Target, a cupin domain-containing protein from Actinomycetota: MSKYTILNLGDVENVAPKFQMPEGMDVRFPRRDLGCTLGGVGVEKLPPGVRQPFGHTHSRQEEIYVIAEGSGRIKLDDEVHELRPWDILRIGPGVMRNLEAGSDGITVIAFGAPLGEENDGEIVPGWWTD
Starting binder, a nanobody: QVQLQESGGGLVQPGGSLRLSCAASGRTFSMGTYSWFRQAPGKEREFVATAVFFLGKLFYADSVQGRFTVSRDNAKNTVYLQMNSLKPEDTAVYYCAIYLLDSSFDYSEYWGQGTQVTVSS

Predicted structure:
């Protein structure tokens, strides 16, 4: 049992290929490698112009997104917002969200709590159309 | 927890057909990526096909393109691999695998035990 864990994101598996995500996407879930028990963290990189191929929502979990690099847009329910580096977003339960990278790509660090015993998420493929 | 059970393997002559089934138990919904792999004796396991139903996409290895088809029956929670125009080089143990996204910043990976397909005159 460890009181803390330190690791480099580069040592965490990119799982995007396992899910056949658009080419160039990078998705990493260090939550388990870190030994998190109360909340989780993921890091997602979208190459220029790439939109996540689905929207998703949580019934219990609150998420915080930090825009670490690049630019893009996010659709939150029926509104679209521009994103730039170091924007910080809180996304409450029930809000559908879908991210799209701008011309320079985007890197998002996502945190969420609480972790559920059951899957509290819902995914809607192709949700964001324009 | 998901458990996978393959069936439908067997002995078949060249040019014949088989349909493999991968029955999943537990809660496996549209959030999964369903894949078929195969391994011949003395060779590395190789990709055969993947179905990403929530994206509406199917992918096939070049060696099976046009001969193999993946489909599903949601009511039975079962994925199928229809194998037509079978050749001796298709002889292998066939495995199904599922990758499931987890809303808790994780994913899960499940594998079946495999089913033998033998294509021989």
């Amino acid at each position: 049992m460890s009181k803390y864990t330190i690791l480099n994101l580069g040592d965490v598996e990119n799982v995007a290929p396992k899910f056949q995500m658009p080419e160039g996407m990078d998705v990493r879930f260090p939550r388990r490698d870190l030994g998190c028990t109360l909340g989780g963290v993921g890091v997602e990189k979208l190459p220029p112009g790439v939109r996540q191929p689905f929207g998703h929502t949580h019934s219990r979990q609150e998420e915080i997104y930090v825009i670490a690099e690049g630019s893009g847009r996010i659709k939150l329910d029926d509104e679209v917002h521009e994103l730039r580096p170091w924007d910080i977003l809180r996304i409450g339960p029930g809000v559908m969200r879908n991210l799209e990278a701008g011309s320079d790509g985007i890197t998002v660090i996502a945190f969420g709590a609480p972790l559920g015993e059951e899957n509290d998420g819902e995914i809607v493929p192709g949700w964001w159309t324009d | 927890q998901v458990q996978l059970q393959e069936s439908g393997g067997g002995l078949v002559q060249p040019g014949g057909s088989l349909r493999l089934s991968c029955a999943a138990s537990g809660r496996t919904f549209s959030m999964g990526t369903y894949s078929w792999f195969r391994q011949a004796p003395g060779k590395e396991r190789e990709f055969v096909a993947t179905a990403v139903f929530f994206l509406g996409k199917l992918f096939y290895a070049d060696s099976v393109q046009g001969r193999f088809t993946v489909s599903r029956d949601n009511a039975k929670n079962t994925v199928y691999l229809q194998m037509n125009s079978l050749k001796p080089e298709d002889t292998a143990v066939y495995y199904c695998a599922i990758y499931l996204l987890d809303s808790s910043f994780d994913y899960s990976e499940y594998w079946g035990q495999g089913t033998q397909v033998t294509v021989s005159s």

Residues are numbered sequentially along each chain, not by an antibody scheme. Every structure and every verdict on binding here comes from computation; nothing was measured.

In the starting model, the binder's third loop (CDR3) does most of the work. Its Phe105 sits among the target's Val41, Phe111 and nearby glycines, Tyr107 and Leu101 lie against Phe19, and Asp106 forms a salt bridge with Arg32. CDR2 reaches Gln20, Pro53, Phe54 and Pro125, while Met31 in CDR1 rests on Ile123. Each variant below was compared with the baseline, the best design up to that point.

## Variant 1: position 101

The edit was leucine 101 to phenylalanine, in CDR3. The leucine lay against the target's Phe19 and Phe29.

In the leucine 101 to phenylalanine variant, the binder's predicted hold on the target was essentially unchanged, so the baseline stayed. Phe101 kept both contacts and added Met21. One greasy side chain had probably just replaced another.

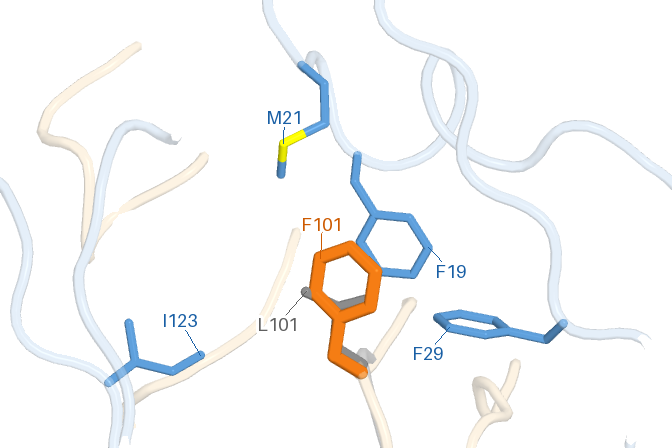
Leucine 101 to phenylalanine near target residues Phe19, Met21 and Phe29, with the old side chain gray, the new one orange and the target blue. Here and below, any dashes link polar atoms that lie close in one sampled model; some don't hold up in repeat predictions, and the text doesn't count them.

## Variant 2: position 59

The edit was phenylalanine 59 to tryptophan, in CDR2. The phenylalanine packed on the target's Gln20.

Incorporating tryptophan 59 was predicted to reduce affinity, and the baseline stayed. The model could not place the new side chain reliably. Tryptophan's extra bulk may not suit this spot, but the contacts cannot confirm that.

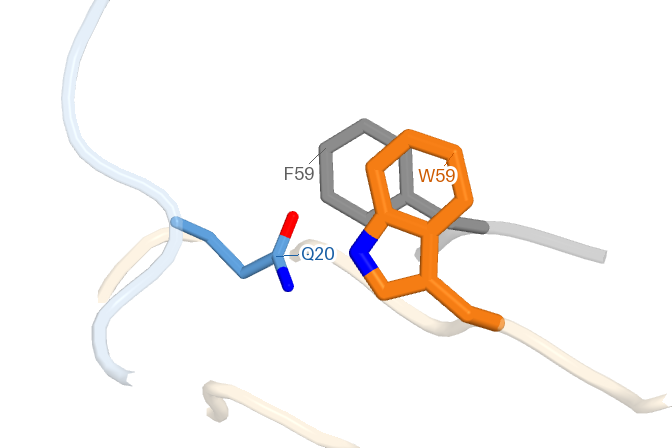
Phenylalanine 59 to tryptophan, shown with target residue Gln20.

## Variant 3: positions 101 and 106

Two CDR3 edits came together: leucine 101 to tyrosine and aspartate 106 to lysine. Leu101 touched the target's Phe19 and Phe29; Asp106 held Arg32 through a salt bridge.

Per the model, the pair probably lowers affinity for the target, and it was not kept. Tyr101 kept its aromatic neighbors, added Phe54 and hydrogen-bonded to Glu44. Lys106, however, sat close to Arg31, and the salt bridge was gone. Repulsion between like charges is a likely contributor, though the pair cannot show which edit did the harm.

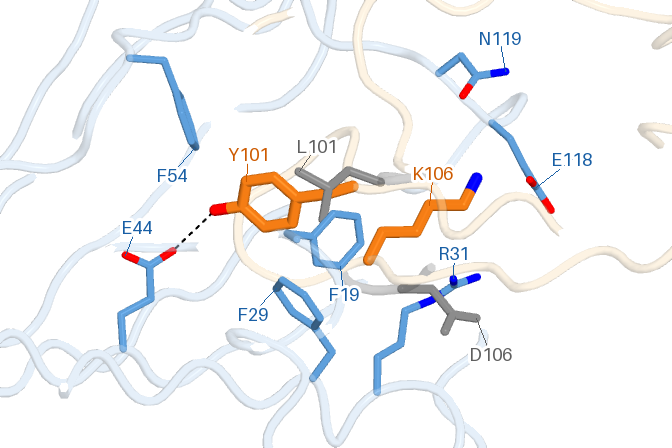
Leucine 101 to tyrosine and aspartate 106 to lysine, with target residues Phe19, Phe29, Arg31 and Glu44 among those drawn.

## Variant 4: position 100

The edit was leucine 100 to glutamine, in CDR3. The leucine only grazed the target's Phe19.

In the leucine 100 to glutamine variant, recognition of the target was predicted to be better, and this design became the new baseline. Gln100 touched Phe19 just as lightly. The larger change was next door: Ser104 gave up its backbone hydrogen bond to Arg31 and formed new ones to Glu63 and Tyr65. That shift may explain the gain, since residue 100 itself makes so little contact.

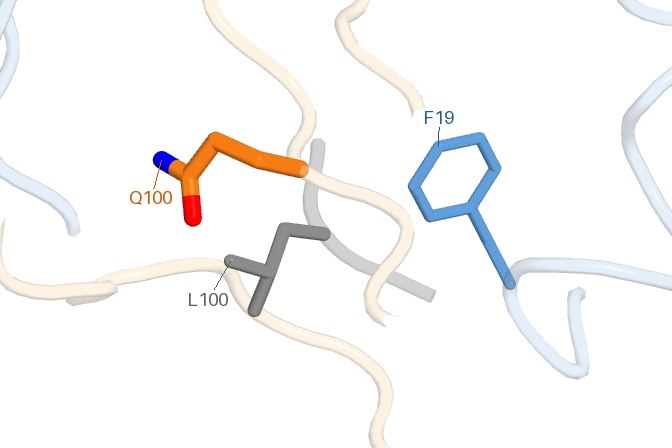
Leucine 100 to glutamine beside target residue Phe19.

## Variant 5: position 31

The edit was methionine 31 to isoleucine, in CDR1. The methionine packed on the target's Phe54 and Ile123.

In the methionine 31 to isoleucine variant, the binder's hold on the target was predicted to be weaker, and the baseline stayed. Ile31 touched the same two residues, and Thr33 gained a hydrogen bond to the backbone of Lys18. Yet Ser104 lost its bonds to Glu63 and Tyr65 and returned to Arg31. That loss fits the result better than anything at position 31.

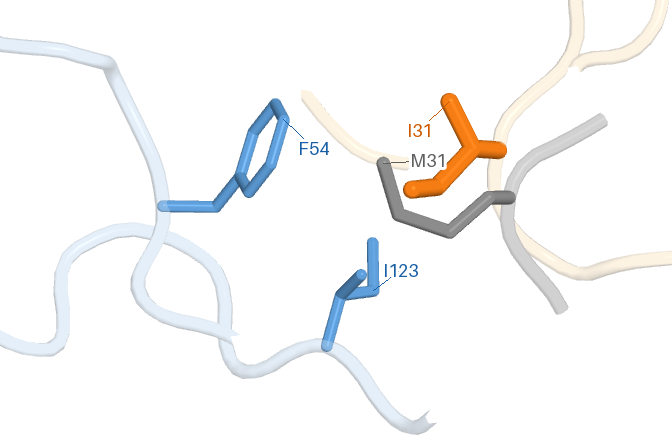
Methionine 31 to isoleucine, with target residues Phe54 and Ile123.

## Variant 6: positions 30 and 108

Two edits came together: serine 30 to threonine in CDR1 and serine 108 to aspartate in CDR3. Ser30 brushed the target's Gly121 and Ile123; Ser108 brushed Arg32.

Incorporating both edits was predicted to reduce affinity, and the baseline stayed. Neither new side chain held a steady contact, and Ser104 again swapped Glu63 and Tyr65 for Arg31. The two edits' effects cannot be separated.

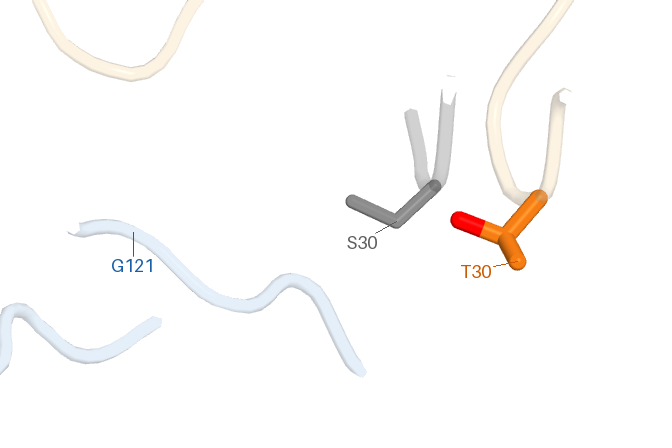
Serine 30 to threonine near target residue Gly121.

## Variant 7: positions 108 and 110

Two CDR3 edits came together: serine 108 to asparagine and tyrosine 110 to aspartate. Ser108 brushed the target's Arg32, while Tyr110 had no steady contact.

Per the model, the pair probably lowers affinity for the target, and it was dropped. Neither new residue settled against the target. Arg27 gained a hydrogen bond to Asn119, but Ser104 lost those to Glu63 and Tyr65, a plausible cost.

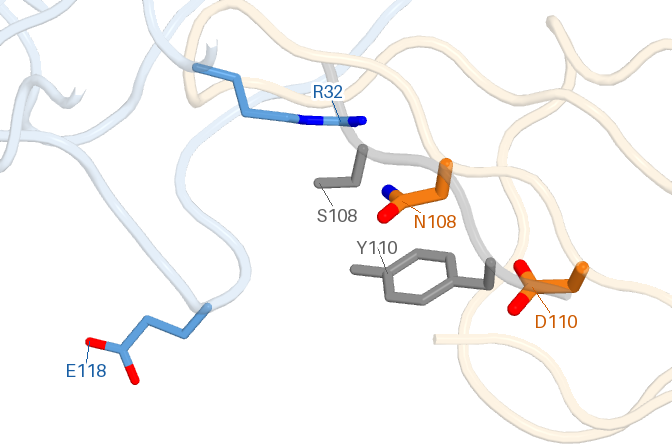
Serine 108 to asparagine and tyrosine 110 to aspartate, with target residues Arg32 and Glu118.

## Variant 8: positions 104 and 107

Two CDR3 edits came together: serine 104 to threonine and tyrosine 107 to glycine. Ser104 hydrogen-bonded to the target's Glu63 and Tyr65. Tyr107 packed on Val15, Phe19 and Phe29, and its backbone bonded to Arg32.

In this double variant, recognition of the target was predicted to be far poorer, and the baseline stayed. Thr104 moved to Leu115, Gly107 barely met Phe29 and Arg32, and Phe105 lost its backbone pairing with Val41. Glycine has no side chain to replace the tyrosine's packing, which probably hurt, though threonine may share the blame.

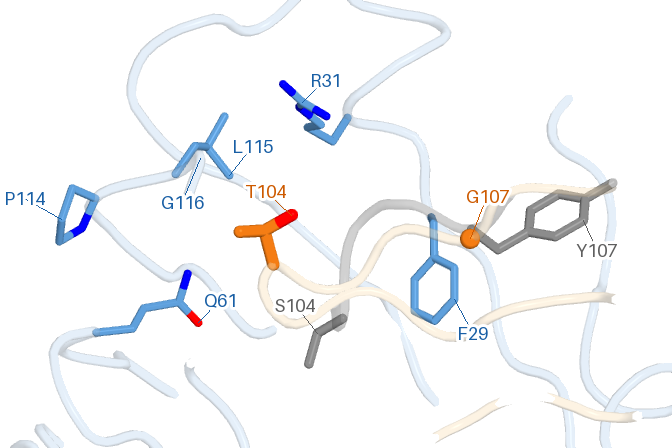
Serine 104 to threonine and tyrosine 107 to glycine, the old binder laid onto the new pose, with target residues Phe29, Arg31, Gln61 and Leu115 among those drawn.

## Variant 9: position 32

The edit was glycine 32 to serine, in CDR1. The glycine had no steady contact with the target.

In the glycine 32 to serine variant, the binder's hold on the target was predicted to be weaker, and the baseline stayed. Ser32 touched nothing either. Thr33 bonded to the backbone of Lys18, while Ser104 once more left Glu63 and Tyr65 for Arg31. Any effect was therefore probably indirect.

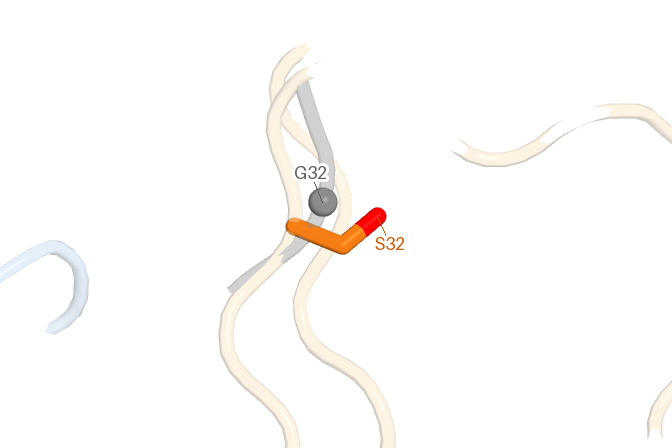
Glycine 32 to serine, with no target residue close enough to be drawn.

## Variant 10: position 101

The edit was leucine 101 to tyrosine, this time alone. Leu101 still packed on the target's Phe19 and Phe29.

Incorporating tyrosine 101 was predicted not to alter affinity, and the baseline stayed. Tyr101 kept both contacts, added Met21 and hydrogen-bonded to Glu44. This casts more suspicion on lysine 106 in the earlier pair, although the baseline had changed in between.

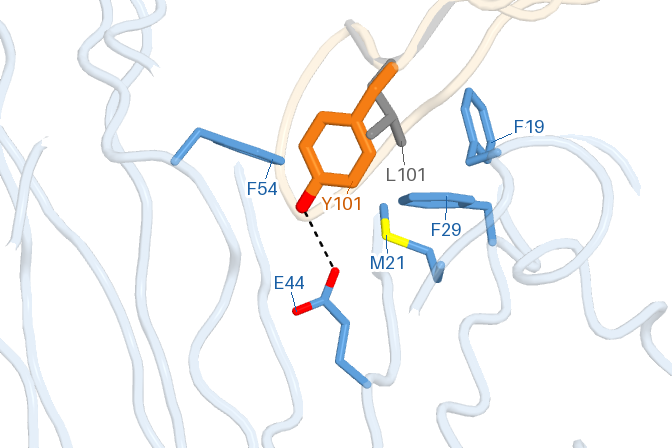
Leucine 101 to tyrosine, with target residues Phe19, Met21, Phe29 and Glu44 among those drawn.

## Variant 11: positions 104 and 105

Two CDR3 edits came together: serine 104 to histidine and phenylalanine 105 to tyrosine. Ser104 bonded to the target's Glu63 and Tyr65. Phe105 packed among Val41, Phe111, Leu115 and their neighbors, with backbone pairing to Val41.

Per the model, the pair probably lowers affinity for the target, and it was not kept. His104 kept a bond to Tyr65 but lost those to Glu63. Tyr105 bonded to Gln61 and the backbone of Ala113, yet the pairing with Val41 disappeared. The new bonds apparently did not repay the lost ones.

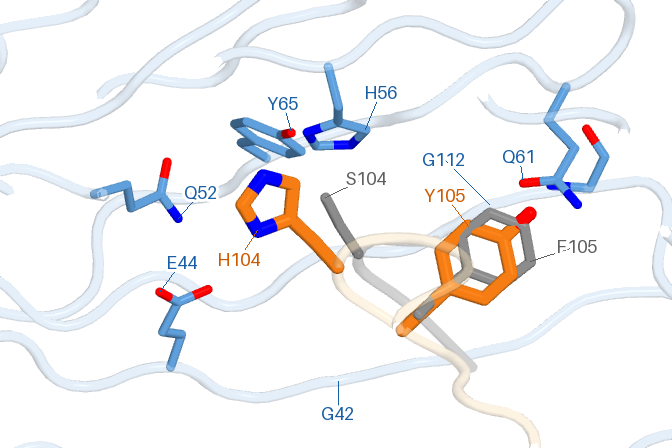
Phenylalanine 105 to tyrosine and serine 104 to histidine, with target residues His56, Gln61, Tyr65 and Ala113 among those drawn.

## Variant 12: positions 50 and 101

Two edits came together: threonine 50 to alanine in CDR2 and leucine 101 to lysine in CDR3. Thr50 packed on the target's Gln20, and Leu101 on Phe19 and Phe29.

In this double variant, recognition of the target was predicted to be better, and both edits entered the new baseline. Ala50 still met Gln20. Lys101 kept both phenylalanines and formed a salt bridge with Glu44. That opposite-charge pairing is a likely source of the gain, but alanine 50 was never tested alone.

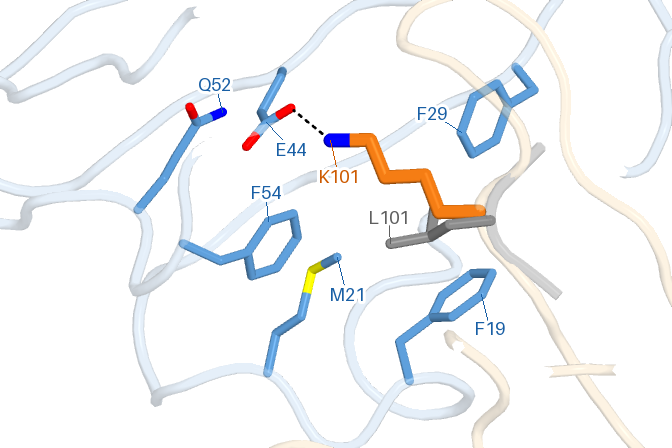
Leucine 101 to lysine, with target residues Phe19, Phe29 and Glu44 among those drawn.

## Variant 13: position 104

The edit was serine 104 to aspartate, in CDR3. The serine bonded to the target's Glu63 and Tyr65.

In the serine 104 to aspartate variant, the binder's hold on the target was predicted to be stronger, and this became the new baseline. Asp104 kept its backbone bond to Glu63 and its side-chain bond to Tyr65. It also sat close to Glu44 and Glu63, where like charges should repel, so the contacts do not readily explain the gain.

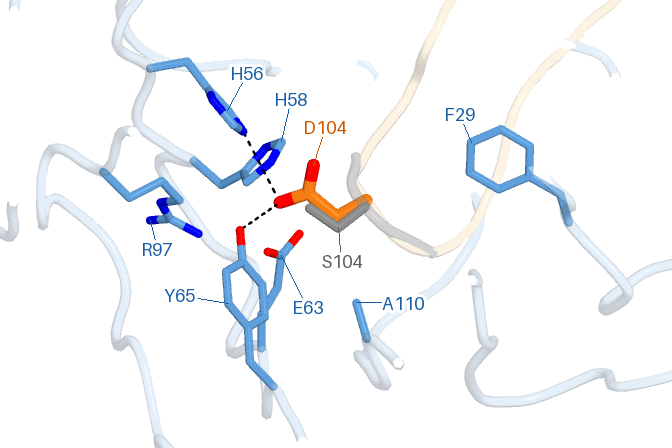
Serine 104 to aspartate, with target residues His56, Glu63 and Tyr65 among those drawn.

## Variant 14: positions 26 and 30

Two CDR1 edits came together: glycine 26 to glutamate and serine 30 to aspartate. Gly26 had no steady contact, and Ser30 only brushed the target's Ile123.

Incorporating both edits was predicted to reduce affinity, and the baseline stayed. Neither new side chain held the target, and the contacts offer no clear reason for the drop.

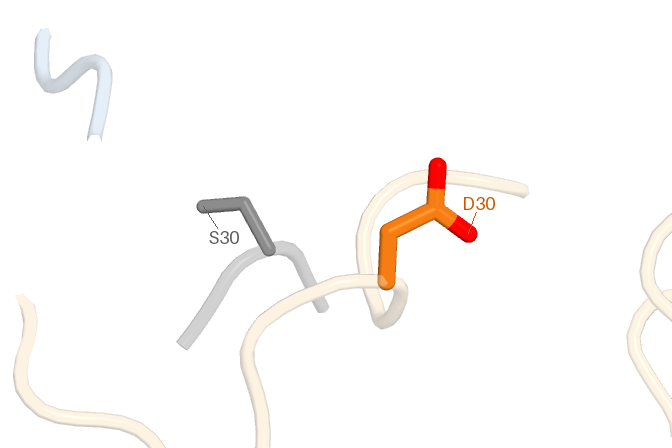
Serine 30 to aspartate, the old binder laid onto the new pose, with no target residue close enough to be drawn.

## Variant 15: positions 27 and 107

Two edits came together: arginine 27 to aspartate in CDR1 and tyrosine 107 to glutamate in CDR3. Arg27 formed a salt bridge with the target's Glu118. Tyr107 packed on Val15, Phe19 and Phe29.

Per the model, the pair probably lowers affinity for the target by a large margin, and the baseline stayed. Neither new side chain could be placed with confidence. Aspartate cannot pair with Glu118 as arginine did, and glutamate lacks an aromatic ring; either loss could contribute.

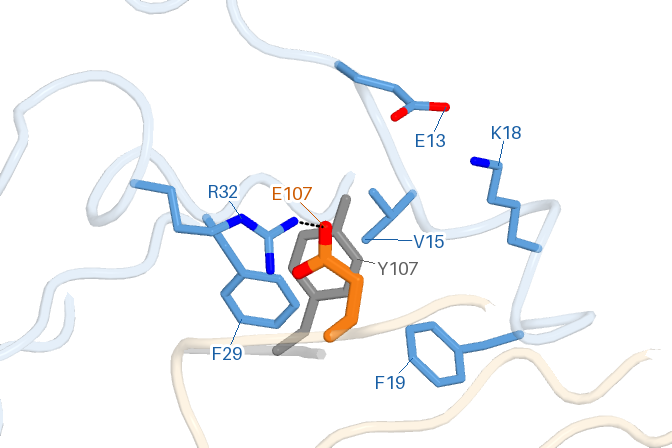
Tyrosine 107 to glutamate, with target residues Val15, Phe19, Phe29 and Arg32 among those drawn.

## Variant 16: position 33

The edit was threonine 33 to methionine, in CDR1. The threonine packed on the target's Phe19.

In the threonine 33 to methionine variant, recognition of the target was predicted to be far poorer, and the baseline stayed. Met33 touched Phe19 and also Gln20, while Ala50 lost its own contact with Gln20. The longer side chain may crowd this spot.

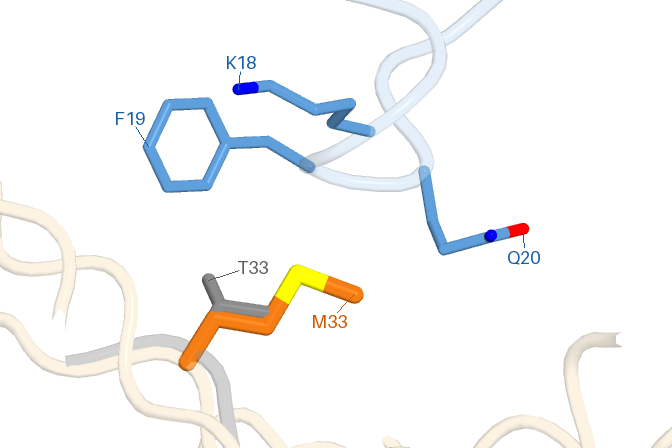
Threonine 33 to methionine, with target residues Lys18, Phe19 and Gln20.

## Variant 17: position 99

The edit was tyrosine 99 to phenylalanine, in CDR3. The tyrosine packed on the target's Lys18 and Phe19.

In the tyrosine 99 to phenylalanine variant, the binder's predicted hold on the target was about the same, so the baseline stayed. Phe99 kept both contacts, which suggests that the ring matters more here than the hydroxyl.

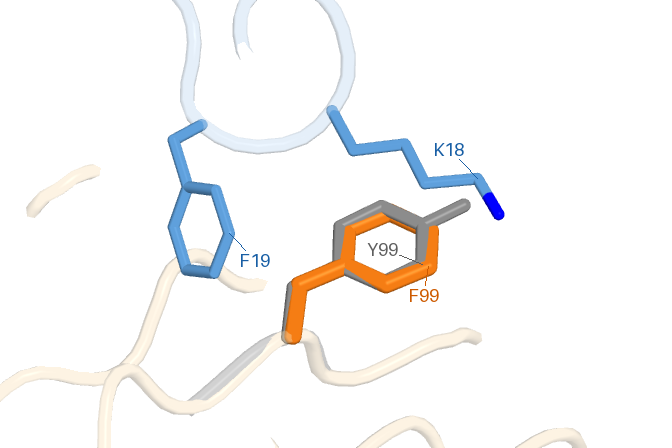
Tyrosine 99 to phenylalanine, with target residues Lys18 and Phe19.

## The best design

The best design overall was the serine 104 to aspartate variant. It carries four changes from the start: alanine 50, glutamine 100, lysine 101 and aspartate 104. It was predicted to bind far better than the starting nanobody.

Final binder: QVQLQESGGGLVQPGGSLRLSCAASGRTFSMGTYSWFRQAPGKEREFVAAAVFFLGKLFYADSVQGRFTVSRDNAKNTVYLQMNSLKPEDTAVYYCAIYQKDSDFDYSEYWGQGTQVTVSS

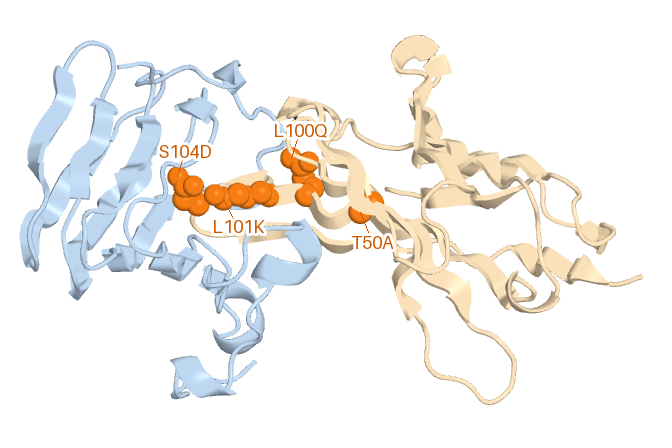
The whole final complex, with the target pale blue, the binder pale orange and the side chains that differ from the start as orange spheres.

## What this target wants from a binder

The predictions favor a CDR3 that fills the target's greasy surface and answers the charges around it. Position 107 wants a large aromatic: both variants that removed Tyr107 fell far behind, though each carried a second edit. Phe105 is best left in place, with the doubt that its tyrosine swap was tested only alongside histidine 104. Position 99 needs an aromatic ring, and tyrosine or phenylalanine appears to serve.

Position 101 tolerates leucine, phenylalanine or tyrosine against Phe19 and Phe29, while lysine can also reach Glu44. At 104, aspartate was favored over serine; threonine and histidine appeared only in losing pairs. Glutamine suits position 100. An acidic residue at 106 faces Arg31 and Arg32, so a positive charge there looks unwise.

Around Gln20, the predictions favor keeping Phe59 and the small Thr33, and they accept alanine at 50. Met31 is preferred to isoleucine, and Arg27 is worth keeping for Glu118. Finally, residues that barely touch the target are not free to change: edits at 26, 30, 32, 108 and 110 all appeared in variants predicted to be weaker, though only the one at 32 was tested alone.